The starting design is a 64-residue minibinder of four helices, set against a loop-rich surface of an NADP-dependent oxidoreductase domain-containing protein from leotiomyceta. All structures and binding outcomes here are computed predictions, not laboratory measurements.

Target sequence: MASEGIKVVFGTASFGNRDPWIAEDYLNKAFSILLAHGCNILDTAQLYGESEKRLGEVKAGEKFVIDTKWMGGWQPGWATKENIINTAKQSIEKLGVKQVDIFYIHSPDAAAPLEETLAGVNEVYKTGVFKRFGLSNYSPADVQKVYDVCKANNYVLPTVYQGNYSPVARRQETELFPTLTKLNIAFYAYSPLAGGFLTKTAQQIKDGAGRFSEEALGGMYRQMYMKPSYLEALSKWEQIANEEGCSRAELAYRWVTYNSPLKKQNGDGIIVGASTVEQLEQTLSGIEKGPLSSKACEGIDKIWEEIKHEAPLDNFSR

Starting binder: MTEEQKKKLLQVLKRKSHLIDFENVGAIVAFFASFLGITKDEVKKVMSEFFAENYGEGAFEKLF

A model of the two together, with the target as the first chain:
């Protein structure tokens, strides 16, 4: 039953950047927990500050499959062939590995010529330092465009897409998944807890807990999820979790892993995170419980029907 | 830090500062310090001034 779920990948954005994820002993404890639960894939990125370097310092690549990402469109025009090649070499050196599995473009750089960017990715591919090319935070039309350019030039094709997906952010099912299926591209879900929304009560959200602070920059998470139907959904979410006998977080993780449209046979995955090793243990042990009951799934689908009119399109297109 | 390094950081902030929050600010500071070859404190100083001008006094410091 647990073996029927999509693969579980651990996100390492906090590694080397925030306590408690700085000290080597703490990281090694997390690694032991991950390996004990059969989770051997780590997700990192150039944009995650100290994460790549920290993973190299603790020699994570000796025991783990590592996925990383080129910085994306944070500096317009930097996605040149030369910059892709040079910074990919830097990532491999920081990680201390001969090869990563997935090398993503973290987001598009519209100010750089796309063919030049993709030629750079292909040159890195030919050196053997990554197995699979991935995309993240691309529109469906841009995924198709990347694929077509790569095919026309006999470049490595993208085969993995990492995107925002959760029980309350399901517009990707209609807007993106058909394109990915057509192109034989696997989907890895990030933010399966909706930035923490699904772990909180409506009152905690109103009180500005975590990313929902009134003073959070831009108010993006409030803008995405602090809506009347979304706040009403949180009491129903809590009730479903209670009846299922699990936490709010476990409910979301199990739904994405086993009961969502994502499928093991497609090579799909879920990116999980944790604030502590105790929470990591709880998350992995919870996922191992397998699929949710059909009653819980029906309740979750009903919540989606009630909120989808206010659902954000995505977290990047604005 | 040089004026070129400062210019590069400001260009990013003009486009992406709305995506910086308490969860990712530490990683973003570390990334730009490494990428530009400057210290984390130099990055923080530029970001603090930018955020004060664009989001109000003390806005950057509230991310910590």
């Amino acid at each position: 039953m647990a073996s029927e779920g999509i693969k579980v990948v651990f996100g390492t954005a906090s590694f080397g950047n925030r306590d408690p994820w700085i000290a080597e002993d703490y990281l090694n404890k997390a690694f032991s927990i991950l390996l004990a639960h059969g989770c051997n894939i780590l997700d990192t990125a150039q944009l995650y500050g100290e994460s790549e370097k920290r993973l190299g310092e603790v020699k994570a690549g000796e025991k783990f499959v590592i996925d990383t990402k080129w910085m994306g469109g944070w500096q317009p025009g930097w996605a040149t062939k030369e910059n892709i090649i040079n910074t990919a070499k830097q990532s491999i050196e920081k990680l201390g590995v001969k090869q990563v599995d997935i090398f993503y473009i973290h987001s598009p750089d519209a100010a750089a010529p796309l063919e030049e960017t993709l030629a750079g990715v292909n040159e890195v591919y030919k050196t053997g330092v990554f197995k699979r090319f991935g995309l993240s935070n691309y529109s469906p039309a841009d995924v198709q465009k990347v694929y077509d350019v790569c095919k026309a030039n006999n470049y490595v094709l993208p085969t993995v897409y990492q995107g925002n997906y959760s029980p309350v952010a399901r517009r990707q099912e209609t807007e993106l998944f058909p394109t990915l299926t057509k192109l034989n591209i696997a989907f890895y879900a990030y933010s399966p807890l909706a930035g923490g929304f699904l772990t909180k009560t409506a009152q905690q959200i109103k009180d500005g807990a975590g990313r929902f602070s009134e003073e959070a920059l831009g108010g993006m998470y409030r803008q995405m999820y602090m809506k009347p139907s979304y706040l009403e959904a949180l009491s129903k979410w809590e009730q479903i979790a209670n009846e299922e006998g699990c936490s709010r977080a476990e409910l979301a993780y199990r739904w994405v892993t086993y009961n969502s449209p994502l499928k093991k046979q497609n090579g799909d995955g879920i990116i999980v995170g944790a604030s502590t090793v105790e929470q990591l243990e709880q998350t992995l042990s919870g996922i191992e419980k397998g699929p949710l009951s059909s009653k819980a799934c029906e309740g979750i689908d009903k919540i989606w029907e009630e909120i989808k009119h206010e659902a954000p399109l995505d977290n990047f297109s604005r | 830090m040089t004026e070129e390094q400062k210019k590069k950081l400001l260009q990013v902030l003009k486009r992406k500062s709305h995506l910086i929050d308490f969860e990712n600010v530490g990683a973003i500071v570390a990334f730009f310090a490494s990428f530009l070859g400057i210290t984390k404190d130099e990055v923080k100083k530029v970001m603090s001034e930018f955020f004060a001008e664009n989001y109000g006094e003390g806005a950057f410091e509230k991310l910590f």

Binder helix 1 lies along the target's W74, Q75 and P76, and the following loop meets the target's R211. Helix 2 reaches W74 too, and covers the target stretch from Q46 to E50. Helices 3 and 4 touch the target's L217 and form salt bridges with its E50 and E215. Each mutant is made from the incumbent, the best design so far, and compared with it.

## Glutamine at 20

How is I20Q expected to bind relative to the starting design?

Binding is likely impaired, so the isoleucine stays. This binder loop residue only grazes the target's W74 and L217, yet the mutant cannot be placed reliably on the target. Such light contacts explain little, though a polar amide may be a poor substitute for a hydrophobic side chain that supports the loop.

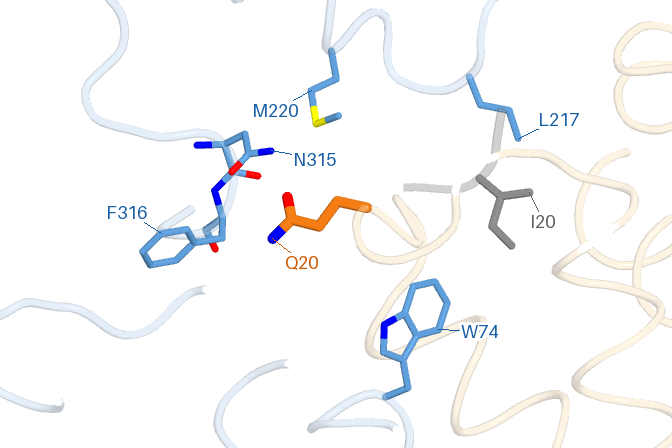
I20Q overlaid on the earlier design's pose, with the old side chain gray, the new one orange, and target residues W74, L217, M220, N315 and F316 blue. In every panel, a dashed line is a polar contact in that particular model; only those that persist from model to model count as bonds in the text.

## Leucine at 23

If E23L were built, would it beat the incumbent at binding the target?

Probably not: it is predicted to fall far short. E23, in the same binder loop, rests against the target's R211, and the leucine mutant has no dependable binding position. Although E23 makes no modelled salt bridge, its negative charge plausibly suits the arginine in a way that leucine cannot.

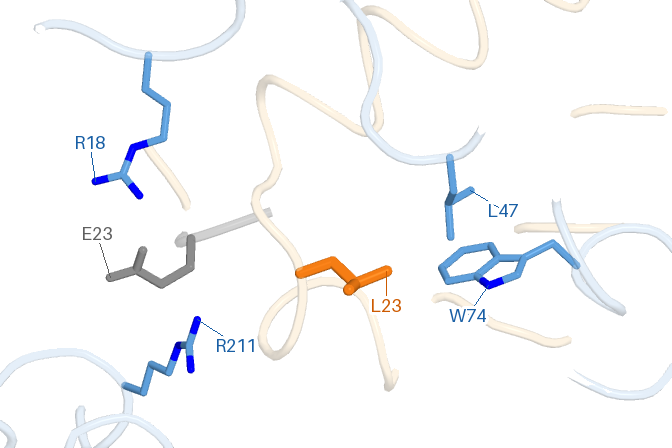
E23L superimposed on the earlier design's pose, with target residues R18, L47, W74 and R211.

## Positions 30, 55 and 63

Are A30L, Y55V and L63F worth making together?

Probably not, since predicted binding falls steeply. In the incumbent, A30 of helix 2 sits against the target's G49 and E50, while Y55 and L63, on binder helices 3 and 4, touch the target's L217. The mutant's placement is uncertain. Leucine may crowd the target loop, or the other replacements may disturb the fit around L217, but their effects cannot be separated.

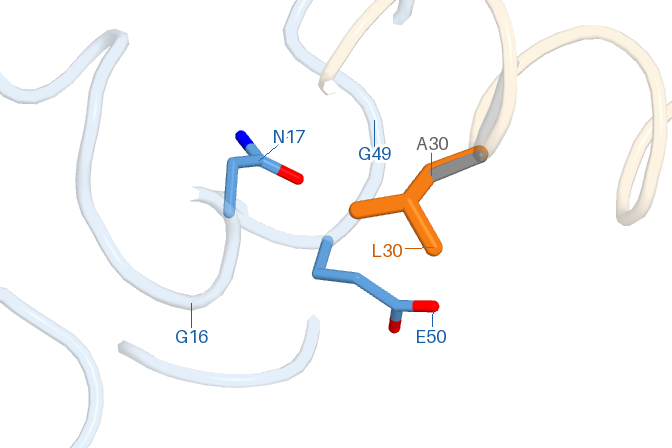
A30L overlaid on the earlier design's pose, with target residues G16, N17, G49 and E50.

## Positions 11, 20 and 32

Do Q11M, I20Y and F32W together tighten or loosen the modelled complex?

They loosen it greatly, leaving no trustworthy arrangement of the partners. Methionine gives up the amide with which binder Q11 hydrogen-bonds to the target's Q75. The other replacements enlarge the binder's I20 and F32, both beside the target's W74. Crowding around that tryptophan is a reasonable guess, though no single replacement can be blamed.

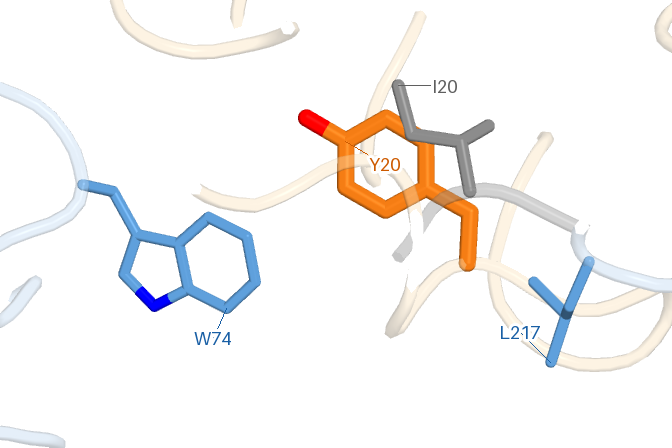
I20Y with target residues W74 and L217.

## Tryptophan at 23

What happens to binding when the binder carries E23W?

Predicted binding deteriorates sharply. The loop glutamate beside the target's R211 is again removed, and again no convincing complex emerges. Both an aliphatic and an aromatic side chain fare badly here, which suggests that hydrophobic surface cannot stand in for the glutamate's charge or polarity.

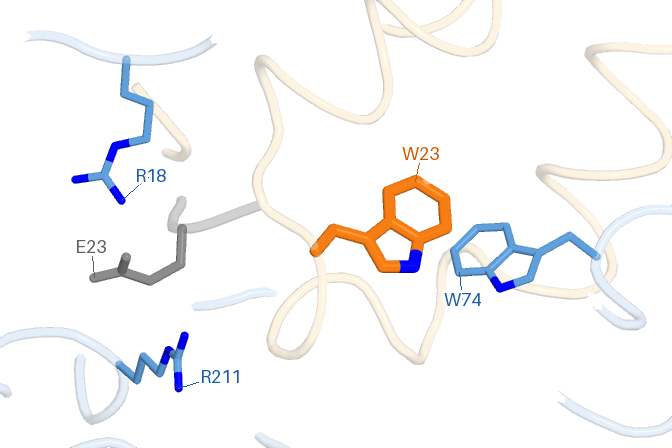
E23W superimposed on the earlier design's pose, with target residues R18, W74 and R211.

## Glycine at 30

Does A30G tend to improve or spoil binding?

It tends to spoil it in the predictions, so the starting design remains the incumbent. The binder loses the methyl group that meets the target's G49 and E50, and its position becomes unclear. Glycine may leave a gap there, and its flexibility may also destabilize helix 2.

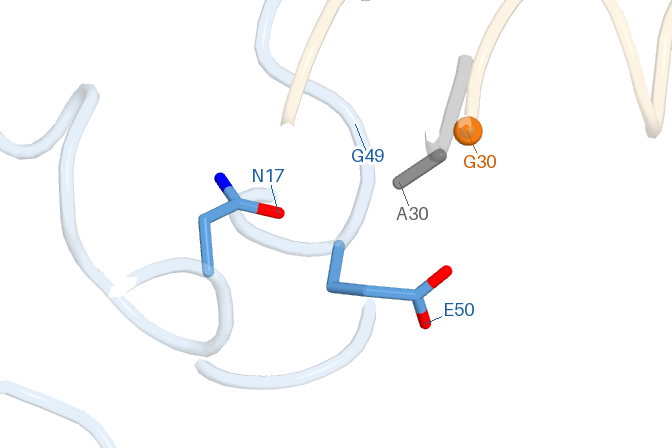
A30G with target residues N17, G49 and E50.

## Methionine at 8

What is the expected outcome of K8M relative to the incumbent?

Binding is likely improved, and K8M is carried forward. The lysine on binder helix 1 hardly reaches the target's Q75, whereas methionine settles against both Q75 and W78. A flexible, uncharged side chain seems better suited to covering this partly aromatic patch.

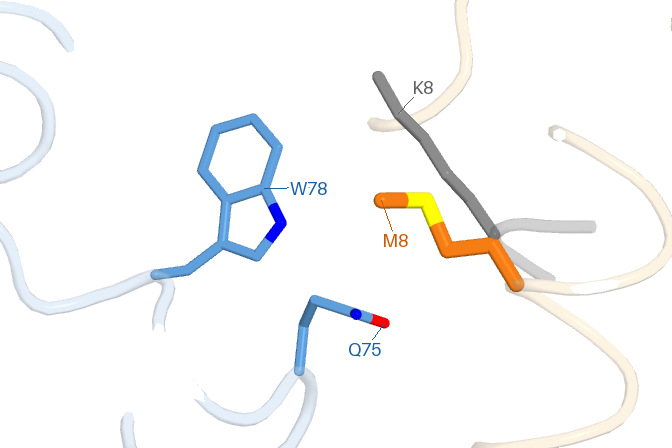
K8M with target residues Q75 and W78.

## Serine at 12

Would a V12S mutant outdo the incumbent?

Most likely, yes: it is predicted to bind better and becomes the incumbent. Valine on helix 1 simply leans on the target's W74, while serine hydrogen-bonds to the W74 backbone and to Q75. Elsewhere, binder Q11 recovers a hydrogen bond to Q75 that the K8M model lacks, and binder I20 closes on W74. A small hydroxyl group probably allows a closer approach while satisfying the target loop's polar groups.

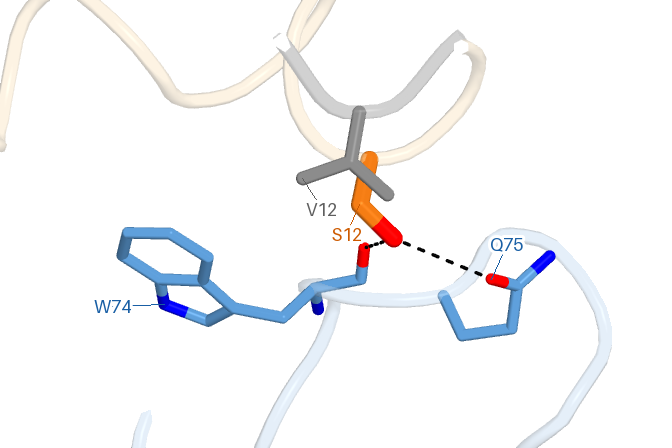
V12S with target residues W74 and Q75.

## Tyrosine at 15

Is R15Y worth adopting?

Not for binding, as little change is expected, and the incumbent stands. On helix 1, tyrosine lies against the target's P76 just as arginine does, and binder Q11 also comes to touch that proline. Aromatic rings often pair well with proline, but here the ring appears to offer no advantage.

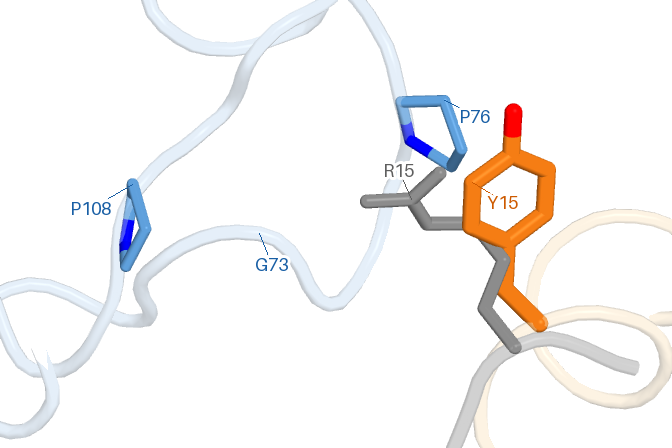
R15Y with target residues G73, P76 and P108.

## Positions 15, 22 and 34

In the model, does combining R15A, F22N and S34D tighten or loosen the complex?

It tightens the complex, and all three replacements are kept. On binder helix 2, S34 scarcely meets the target's K94, but D34 forms a salt bridge with it. A15 maintains contact with the target's P76. In the binder loop, N22 only brushes the target's G210 and R211, where F22 was packed. The new charge pair is an attractive explanation, but no mutant isolates it, so the credit belongs to the set.

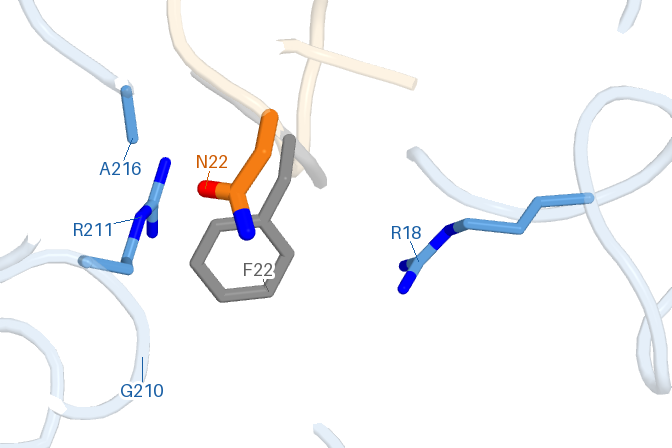
F22N with target residues R18, G210, R211 and A216.

## Methionine at 19

How does binding respond when the binder carries L19M?

It is predicted to stay level, so leucine is retained. At this helix 1 position, either side chain nestles against the target's W74 and M220. The two are hydrophobic and similar in size, and the site apparently accepts a branched or an unbranched chain.

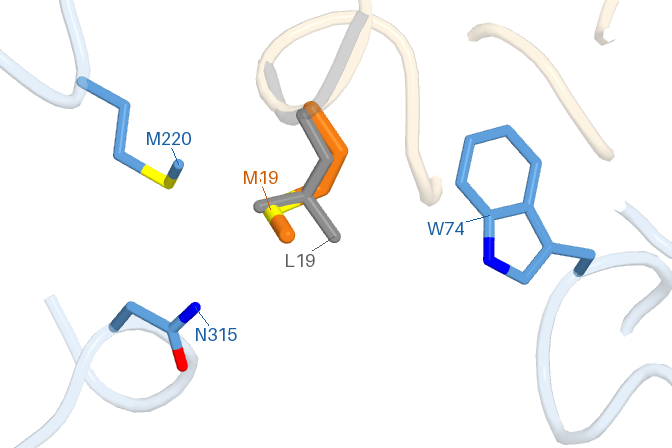
L19M with target residues W74, M220 and N315.

## Tryptophan at 8

Is M8W likely to help or harm predicted binding?

It seems to do neither, and methionine stays. Tryptophan covers the same target residues, Q75 and W78. Binder S12 gains a backbone hydrogen bond to Q75, binder N22 bonds to the backbone of the target's G210, and binder F35 trades the target's Q75 for T87. These shifts bring no net computed benefit, so added contacts alone are an unreliable guide.

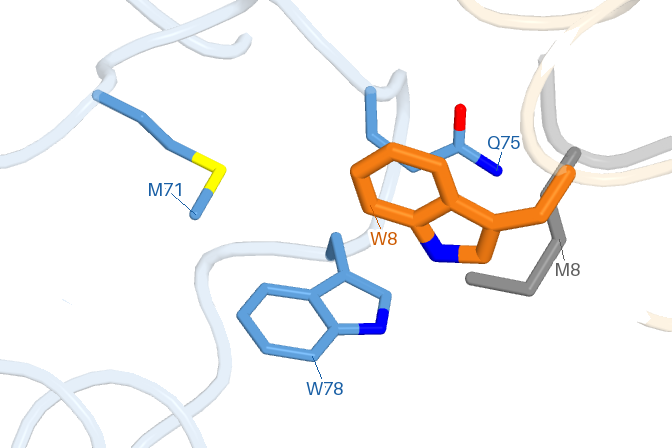
M8W with target residues M71, Q75 and W78.

## Glutamate at 14

How is K14E expected to compare with the incumbent?

Binding is likely comparable, and the replacement is not kept. Neither lysine nor glutamate at this helix 1 position makes lasting contact with the target, which probably explains why even a reversal of charge matters so little.

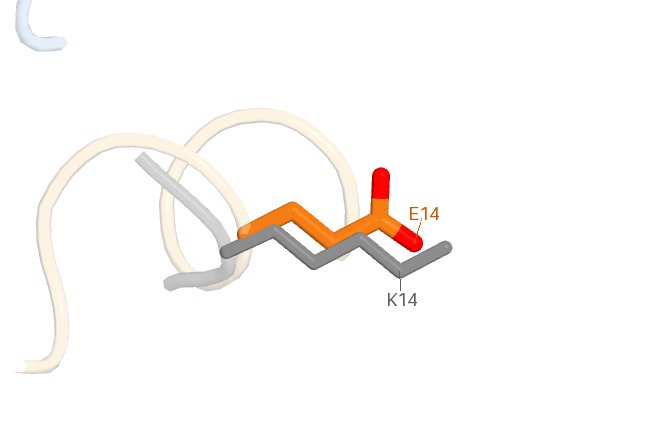
K14E, with no target residue near enough to be drawn.

## Glutamate at 45

Assuming K45E were built, would it bind better than the incumbent?

Probably not: the two are predicted to be about even, and lysine remains. Position 45, on binder helix 3, has no steady partner on the target with either side chain. Extra negative charge seems to bring nothing without a suitable neighbor.

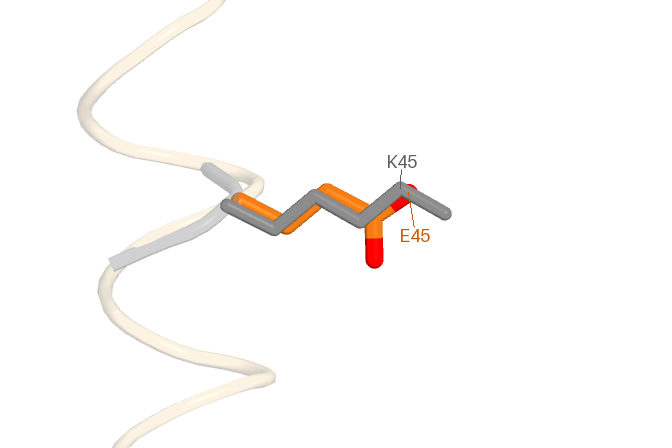
K45E, with no target residue within drawing range.

## Isoleucine at 11

Is there anything to gain from Q11I?

No real change in binding is expected, so glutamine is kept. Helix 1 loses this residue's hydrogen bond to the target's Q75, and isoleucine rests on the neighboring P76 instead. The nonpolar contact may roughly repay the lost polar one.

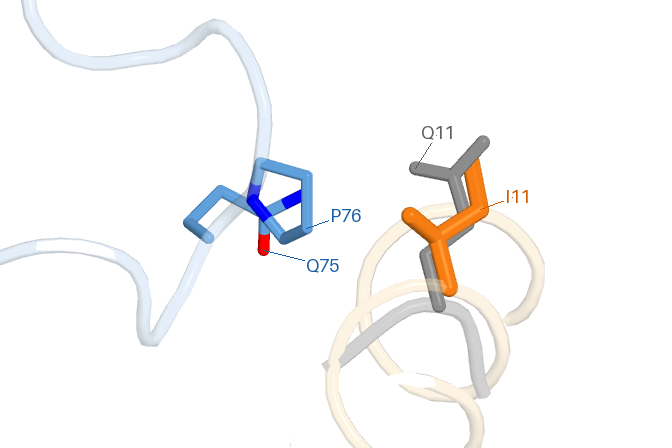
Q11I with target residues Q75 and P76.

## Leucine at 12

Does S12L make the computed complex tighter or looser?

It makes it much looser, and serine stays. Leucine still touches the target's W74 and Q75, but its side chain cannot form serine's hydrogen bonds. Serine outranks both valine and leucine here, which suggests that this helix 1 site favors a small polar group over hydrophobic bulk.

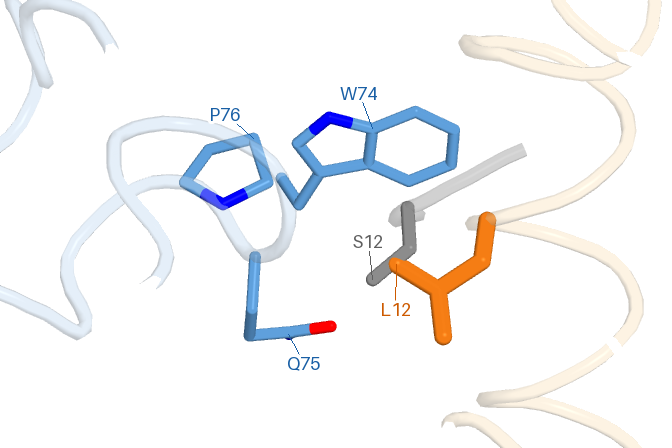
S12L with target residues W74, Q75 and P76.

## What the predictions favor

The best design carries K8M, V12S, R15A, F22N and S34D. It is predicted to bind far better than the start, and its interface is modelled with confidence.

Its sequence: MTEEQKKMLLQSLKAKSHLIDNENVGAIVAFFADFLGITKDEVKKVMSEFFAENYGEGAFEKLF

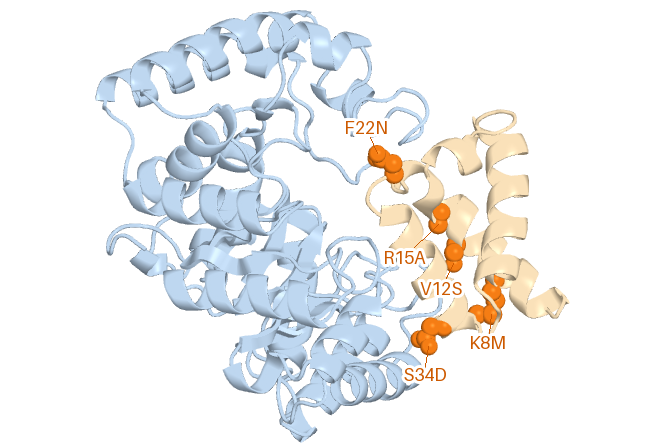
The whole final complex, with the target pale blue, the binder pale orange, and side chains that differ from the start as orange spheres.

The predictions favor a binder that surrounds the target's W74 with hydrophobic side chains, here L19, I20, I28 and F32, while a small polar residue at binder position 12 hydrogen-bonds to the same target loop. Position 8 does well with methionine or tryptophan against the target's Q75 and W78. Binder F31 and F35 extend the packing to the target's M71, although no mutant tests them, and alanine at 30 suits the approach to the target's G49 and E50.

Around this core, the favored design matches charges: binder D21 and E23 meet the target's R211, binder K40 meets E50, and binder D34 meets K94. Of these, only E23 is tested alone, and D34 is supported only in company with A15 and N22. Binder positions 11, 15 and 19 allow some variation, while 14 and 45 tolerate charge reversal.

The predictions argue against hydrophobic bulk at binder positions 12 and 23, glutamine at 20 and glycine at 30. Larger side chains at 20, 30 and 32 also call for caution, as do changes at 55 and 63, though that evidence comes only from combined replacements.